Tuning a minibinder against a Sphingomonas Panacea domain protein

The target, a Panacea domain-containing protein from Sphingomonas: MPAWSPEIANEFIRMAQANRHALNQMQLQKLVYIAHGWCLAYTDNPLTGDRPEAWSFGPVYRRLAIALARYGRAPVTSAICVGDLHRAWPVQGSVQVAKADLDGSESDTIAMVYRDYSCLDAAQLATITQRPGTPWHKTFAAGAGERRDIPHSLVRDQFVKIAETAGSQEAR

The starting design, a 76-residue minibinder: MDEIYDYLFSNVSPASKKKLRKIIKKMRKKGMSDEEIAEALAEMALDFLEIYFQNPGLAGLGTFNDLFVDYIEKLI

A model of the two together, with the target as the first chain:
């Protein structure tokens, strides 16, 4: 059963806390998206059950955006709790951290994405996720597709192509 | 001490709390349930989040939460 995007964000928040590293909500959005893309490429299965949407500043998970909106541009300093996953505005008072039951492949992918992408700033992550030809760019369609779900198939195809290009370069 | 208030505005100024109470009272007068109010505020928060990130200068004018309350007030 795929996880909710806030549960995956909590894995990145936990790793950032362990490394005394500050991540803001825009970085977290893109890290969760990138981990989802690599899971699709490696396993053909989605990491997140919820779909990212094409927003004006890139792919955005709506549920994660609601949970983290109060941080604005500031670093995210606390894990997202079960109450924060409520359909309406998050409910304070729950101390239970939202946590998915991840398998080894999913955990390994998240760790790899943290290792390779967490040091990138928001502009670098935006370039990776938003340049022409990306699933976001195709879906956003210069505004015509704003707030539409980004199809899993487009995300998978991009990350499969990235993996194939990397493998081709290694063979040289 | 509305549940909506507790969840949405843990770190708003006293002035913003007063504005938010007035806004919620107006929504109730229009017949909105607490669930409908919470969903409307969540949708407005998403809309404002997009504006906030498109306009970096807003961070200099106040916290996200206080600016959001001002945004809602203009939409009344």
């Amino acid at each position: 059963m795929p996880a909710w995007s806030p549960e995956i964000a909590n894995e990145f928040i936990r790793m950032a806390q362990a490394n005394r590293h500050a991540l803001n909500q825009m970085q977290l959005q893109k890290l969760v998206y990138i981990a989802h893309g690599w899971c699709l490429a490696y396993t053909d299965n989605p990491l997140t059950g919820d779909r990212p949407e094409a927003w004006s500043f890139g792919p955005v998970y709506r549920r994660l955006a609601i949970a983290l909106a109060r941080y604005g541009r500031a670093p995210v300093t606390s894990a997202i709790c079960v109450g924060d996953l409520h359909r309406a505005w998050p409910v304070q008072g729950s101390v239970q951290v939202a946590k998915a039951d991840l398998d080894g492949s999913e955990s390994d992918t998240i760790a790899m994405v943290y290792r390779d992408y967490s040091c990138l700033d928001a502009a670098q992550l935006a370039t990776i996720t938003q340049r022409p030809g990306t699933p976001w760019h195709k879906t956003f369609a210069a505004g015509a597709g704003e707030r539409r779900d980004i199809p899993h198939s487009l995300v998978r195809d991009q990350f499969v192509k990235i993996a194939e290009t990397a493998g081709s370069q290694e063979a040289r | 001490m509305d549940e909506i208030y507790d969840y949405l505005f843990s770190n708003v100024s006293p002035a913003s709390k007063k504005k938010l109470r007035k806004i919620i009272k107006k929504m109730r007068k229009k017949g909105m349930s607490d669930e409908e109010i919470a969903e409307a505020l969540a949708e407005m928060a998403l809309d404002f989040l997009e504006i906030y990130f498109q306009n970096p200068g807003l961070a200099g004018l106040g916290t996200f939460n206080d600016l959001f309350v001002d945004y809602i007030e203009k939409l009344i």

The binder's third helix does most of the touching. Its L46 and F53 sit against a largely hydrophobic target surface that includes M26, W55, F57 and I66, while its acidic side chains pair with the target's R62, R87 and R147. All structures and outcomes here are model predictions, untested in the lab. Each mutant is compared with the parent, the best design so far, and substitutions are always in the binder.

Problem: Would E39->R with E50->L count as an affinity-maturing change?

Solution: No, predicted affinity erodes sharply, and the mutant cannot be placed reliably. Binder E39 has no steady contact, but E50 packs on the target's W55 and F57, hydrogen-bonds to S56 and pairs with R147. Leucine cannot make those polar links, though either substitution could be responsible.

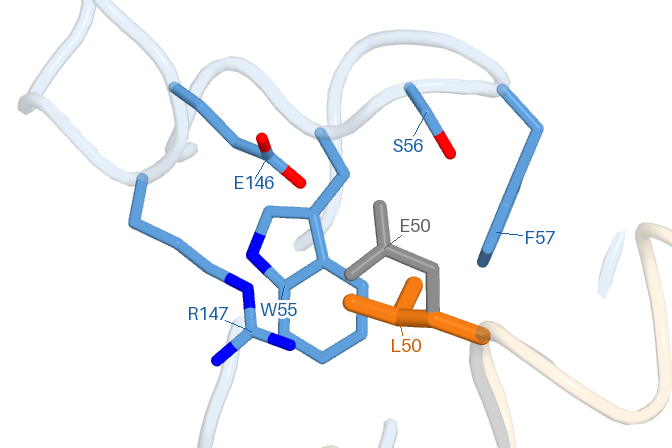
E50->L laid onto the parent's pose near target W55, S56, F57 and R147, with the old side chain gray, the new one orange and the target's residues blue. Here and below, any dashes link polar atoms that lie close in one sampled model; some don't hold up in repeat predictions, and the text doesn't count them.

Problem: Is E43->K an improvement or a regression in binding?

Solution: A predicted regression, with an uncertain pose. Binder E43 forms a salt bridge with target R62, so lysine probably turns attraction into repulsion.

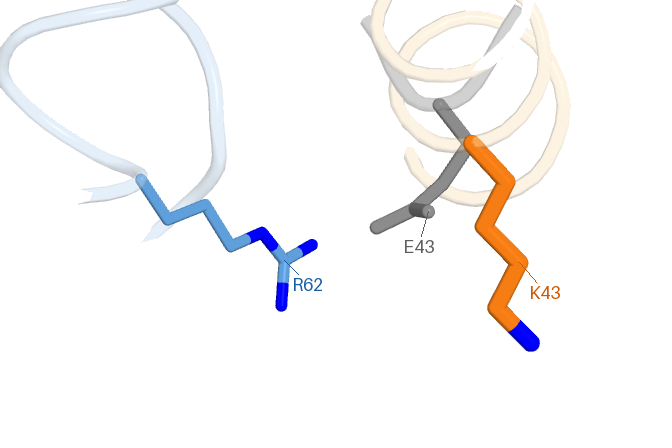
E43->K beside target R62.

Problem: Are A42->K, L49->H, E50->I and Y52->D bad news for binding?

Solution: Neither good nor bad, the model says, so the parent stays. The pose shifts. Binder K42 grazes target W89, H49 adds hydrogen bonds to target Q25 and the A65 backbone, I50 trades polar links for packing around target W55, and D52 pairs with target R73. Binder E35 and E43 lose their salt bridges, though D47 picks up target R62. Gains and losses seem to cancel.

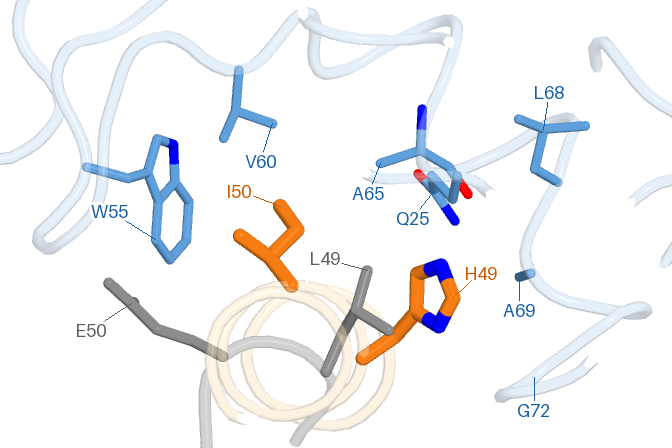
E50->I and L49->H among target Q25, W55, V60, A65 and A69.

Problem: Would Y7->I, L46->W, D47->E and F53->Q help or hurt the interaction?

Solution: Hurt, badly, in the prediction, and no convincing complex emerges. In the parent, Y7 touches target P90, D47 pairs with target R147, and L46 and F53 each pack against several target residues. Enlarging one central hydrophobic residue while making the other polar plausibly spoils the fit.

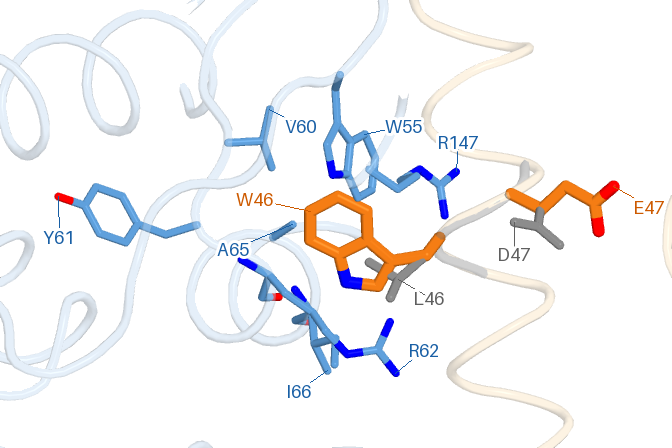
L46->W and D47->E laid onto the parent's pose near target W55, R62, I66 and R147.

Problem: With E35->Y, E39->D, A45->R and E50->F, does the binder hold on as well as before?

Solution: No, it is predicted to hold less well, and its position is unclear. The binder gives up the acids that pair with target R87 and R147, and a small alanine against target W89 becomes a long cation. That may suit an arginine-rich site poorly.

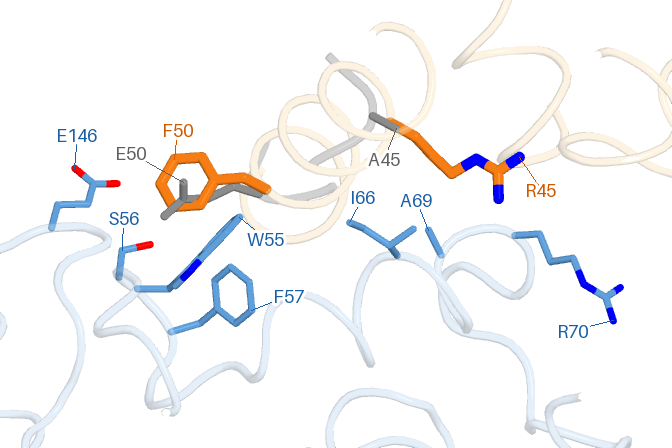
E50->F and A45->R near target W55, F57, I66 and R70.

Problem: How would you characterise the outcome of A42->E with N65->D?

Solution: Improved predicted binding, and this mutant becomes the parent. Binder A42 has no steady contact and N65 only brushes target R70. In a shifted pose, E42 pairs with target R63 and hydrogen-bonds to the backbone of target R87, whose side chain switches from binder E35 to D65. Both acids find arginines, so neither gets sole credit.

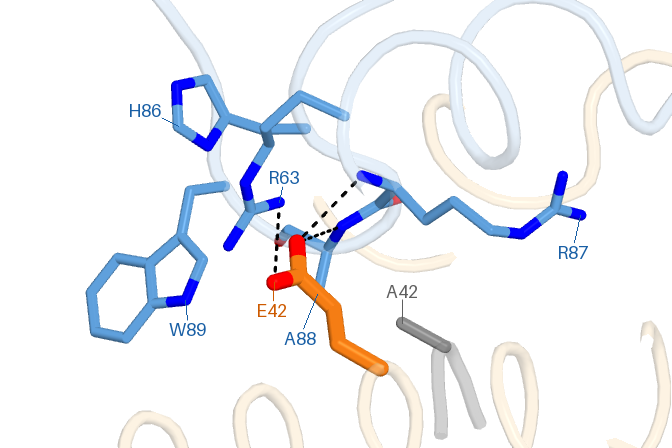
A42->E near target R63, R87 and W89.

Problem: Would A45->L mature affinity?

Solution: Yes, computed affinity rises, and the substitution is kept. Alanine hardly reaches the target's I66 and R87, whereas leucine packs on I66, probably filling a gap with hydrophobic surface.

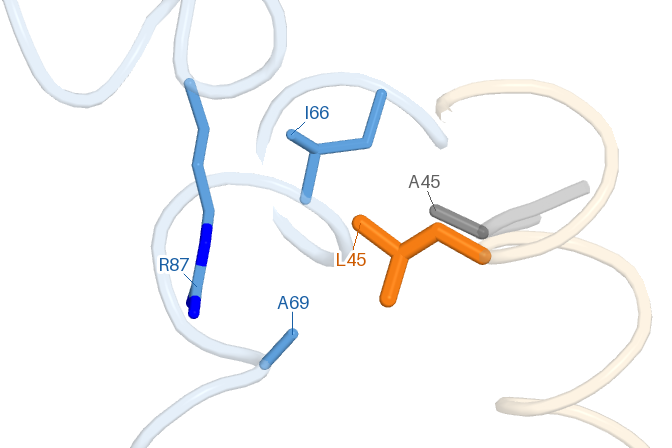
A45->L near target I66, A69 and R87.

Problem: Is A38->S a step forward or back in binding?

Solution: Neither; it is predicted to perform on par, and the parent stays. Alanine packs on the target's A88 and W89, while serine just skims R87, suggesting that this packing contributes little.

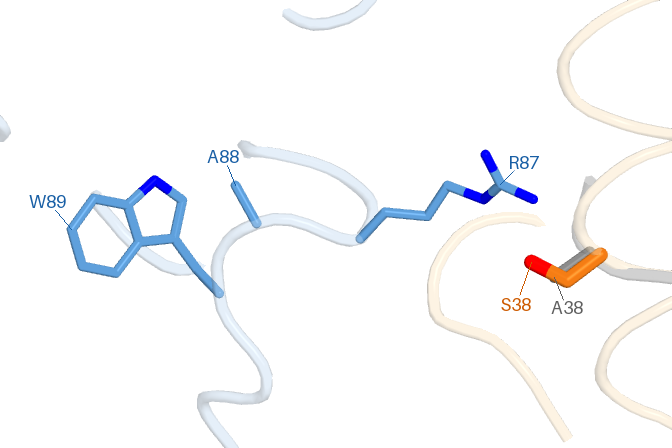
A38->S beside target R87, A88 and W89.

Problem: Are E42->A, L45->A, Q54->K and D65->N bad news?

Solution: Yes, very bad news for predicted binding. Three of these undo the earlier gains, removing the salt bridges to target R63 and R87 and the leucine against target I66. Binder K54 also loses glutamine's hydrogen bond to target S56.

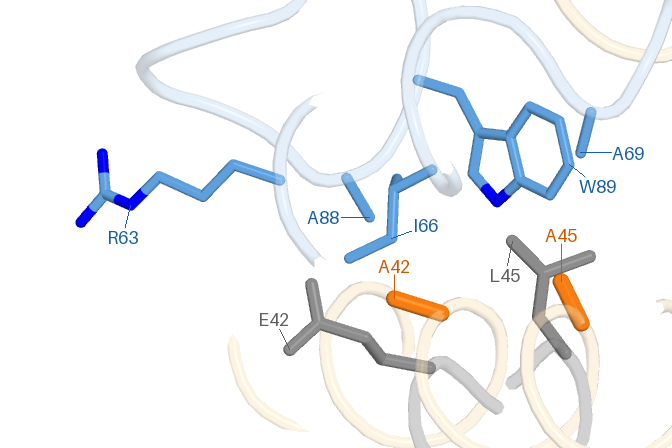
E42->A and L45->A near target R63, I66 and A88.

Problem: Would L8->S, E43->Y, L45->K and L46->W help or hurt?

Solution: They are expected to hurt greatly, and the model finds no dependable pose. Binder L8 rests on the target's R87 and A88, E43 pairs with its R62, and both L45 and L46 pack on its I66. With all of these disturbed, no single culprit stands out.

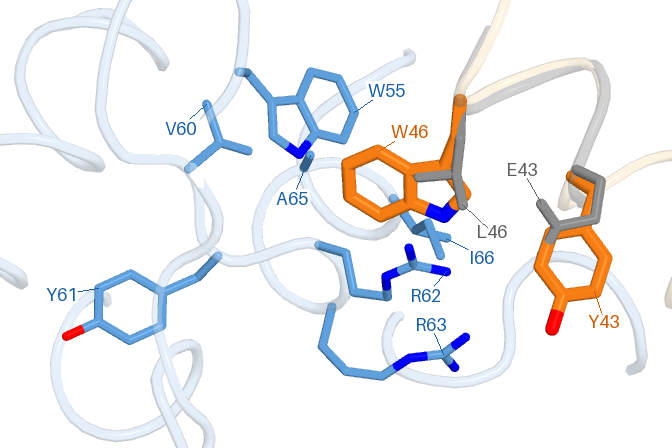
L46->W and E43->Y laid onto the parent's pose near target W55, R62, R63 and I66.

Problem: Does the E3->D mutant hold onto the target as well as its parent?

Solution: Yes, about as well in the model, so the parent stays. Neither acid makes steady contact from this binder loop.

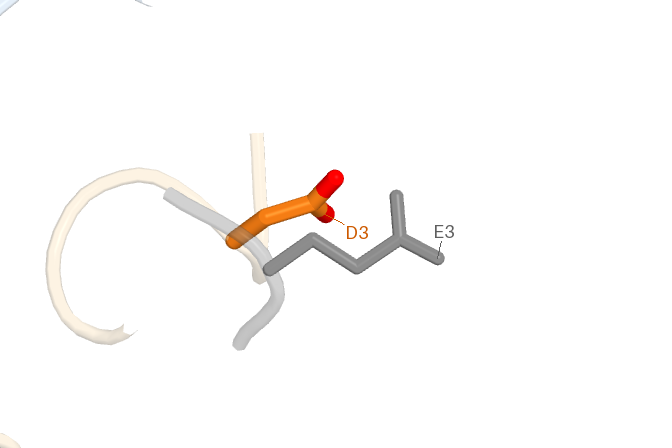
E3->D, with no target residue close enough to draw.

Problem: How would you describe binding after L8->K and F64->Y?

Solution: Essentially unchanged in the prediction, and neither is kept. Binder K8 swaps leucine's contacts with target R87 and A88 for a hydrogen bond to the target's H86 backbone. Binder Y64 stays on target A69 and touches R70 instead of G72. The salt bridge from binder D65 disappears, so it may be dispensable here.

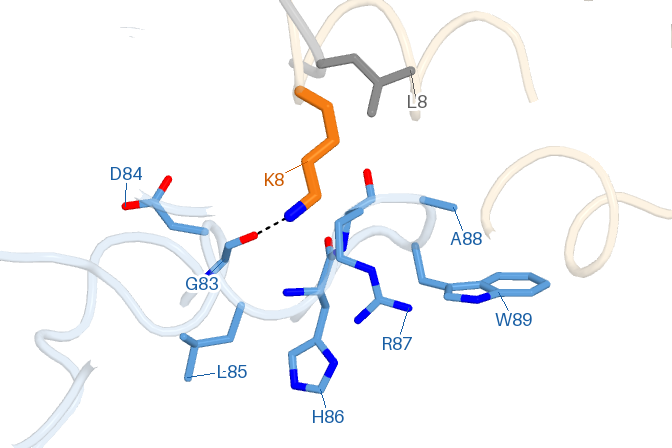
L8->K beside target H86, R87 and A88.

Problem: Would E3->D, A38->S, F48->Y and L49->Y together mature affinity?

Solution: Yes, modelled affinity improves, and all four pass into the new parent. Binder L49 packs on the target's W55, A65 and A69. Tyrosine keeps those contacts, reaches M26 and F57, and hydrogen-bonds to Q25. Binder S38 now bonds to the backbone of target A88, while D3 and Y48 make no steady contact. Since E3->D and A38->S are each neutral alone, Y49 is the likeliest contributor, though it is never tried by itself.

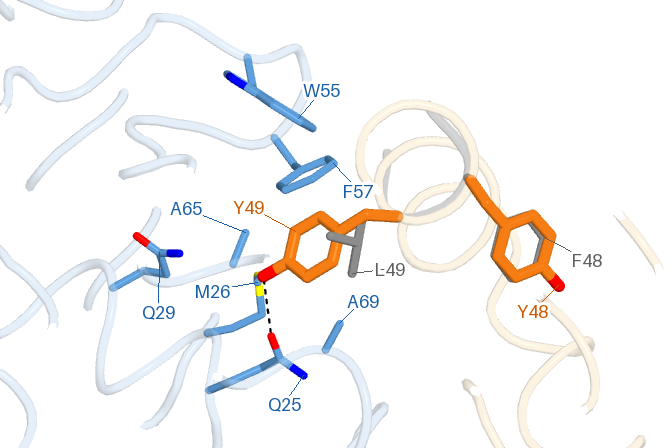
L49->Y and F48->Y with target Q25, M26, W55, F57 and A69.

Problem: Do L8->V, L46->F, N55->R and P56->S make an improvement or a regression?

Solution: A regression, as computed. Binder V8 loses the target's A88 and W89, and binder S56 has less contact with target R73 than proline does. Binder position 55 remains marginal. Binder F46 keeps leucine's packing partners and adds a backbone hydrogen bond to target R147, so the contacts point more toward thinner packing at the edges.

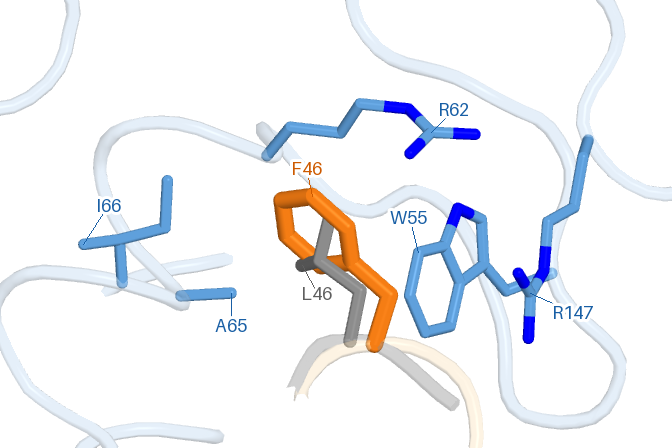
L46->F among target W55, R62, I66 and R147.

Problem: Are S38->V, Y49->L, F53->L and D65->Q bad news for the binder?

Solution: Yes, predicted binding weakens. Of tyrosine's partners, binder L49 retains only target A65 and A69, and L53 no longer packs on target Q25, G72 or R73. Binder V38 loses the hydrogen bond to target A88, and Q65 the salt bridge to target R87. The leucines probably cover less of the site than the rings do.

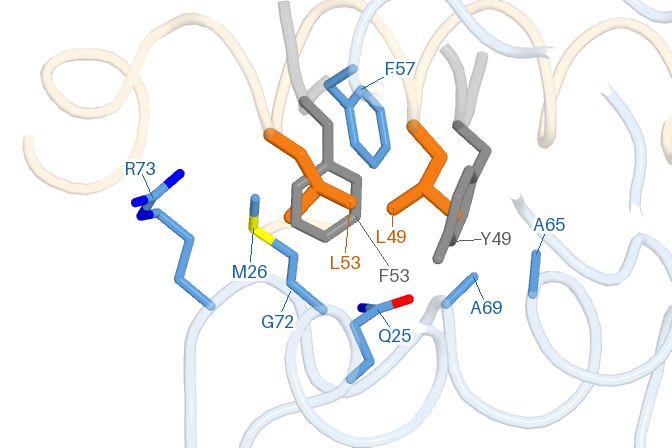
Y49->L and F53->L near target Q25, M26, F57 and R73.

Problem: Would E50->K help or hurt?

Solution: Neither, really, by prediction, and the parent stays. Glutamate pairs with target R147 but lies near the like-charged target E146. Lysine pairs with E146 instead and still packs on target W55. Either charge apparently finds a partner.

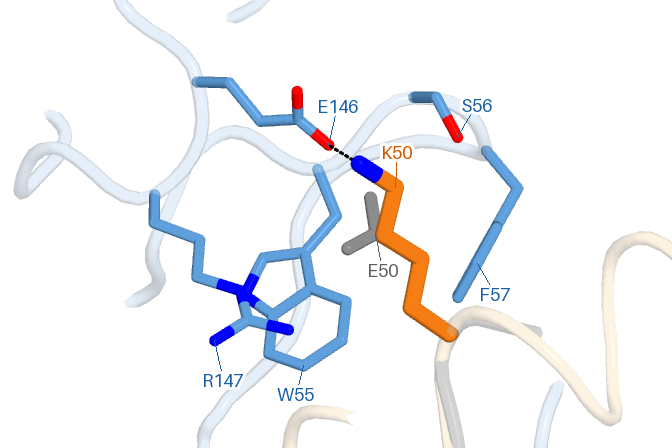
E50->K near target W55, E146 and R147.

Problem: With E43->W and L46->W, does the binder keep its grip?

Solution: No, its predicted hold is far weaker, with no trustworthy pose. The salt bridge to target R62 cannot form, and tryptophan may be too bulky for the space between target W55, R62 and I66. Every mutant with W46 fares very poorly, though each carries other substitutions.

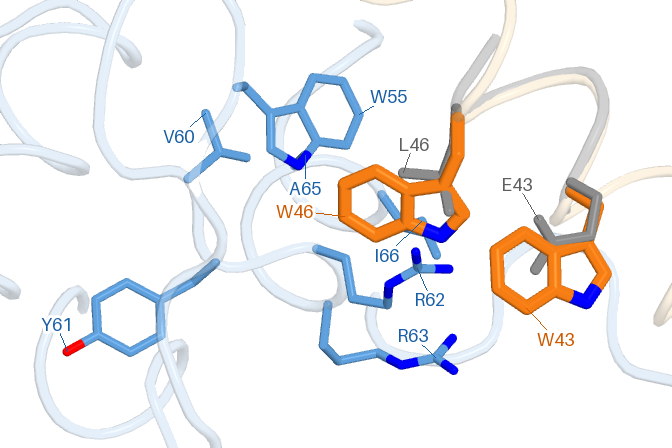
L46->W and E43->W laid onto the parent's pose near target W55, R62 and I66.

The best design carries E3->D, A38->S, A42->E, A45->L, F48->Y, L49->Y and N65->D. It has a confidently modelled interface and is predicted to bind far better than the start.

Its sequence: MDDIYDYLFSNVSPASKKKLRKIIKKMRKKGMSDEEISEALEEMLLDYYEIYFQNPGLAGLGTFDDLFVDYIEKLI

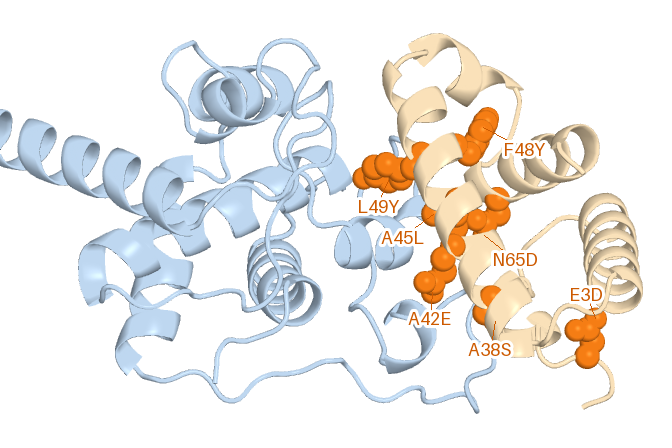
The final complex, with the target pale blue, the binder pale orange and side chains that differ from the start as orange spheres.

The predictions favor a hydrophobic face on the binder's third helix, bordered by acids. Leucines at binder positions 45 and 46 cover target I66. Aromatics at 49 and 53 spread over target M26 and F57, with tyrosine at 49 also bonding to target Q25. Acids at binder positions 42, 43, 47 and 65 meet target R63, R62, R147 and R87, respectively. Binder position 50 accepts either charge, and positions 3 and 38 tolerate small changes. The predictions argue against a positive charge at binder position 43 and, less directly, against tryptophan at 46 or shrinking the side chains at 45, 49 and 53.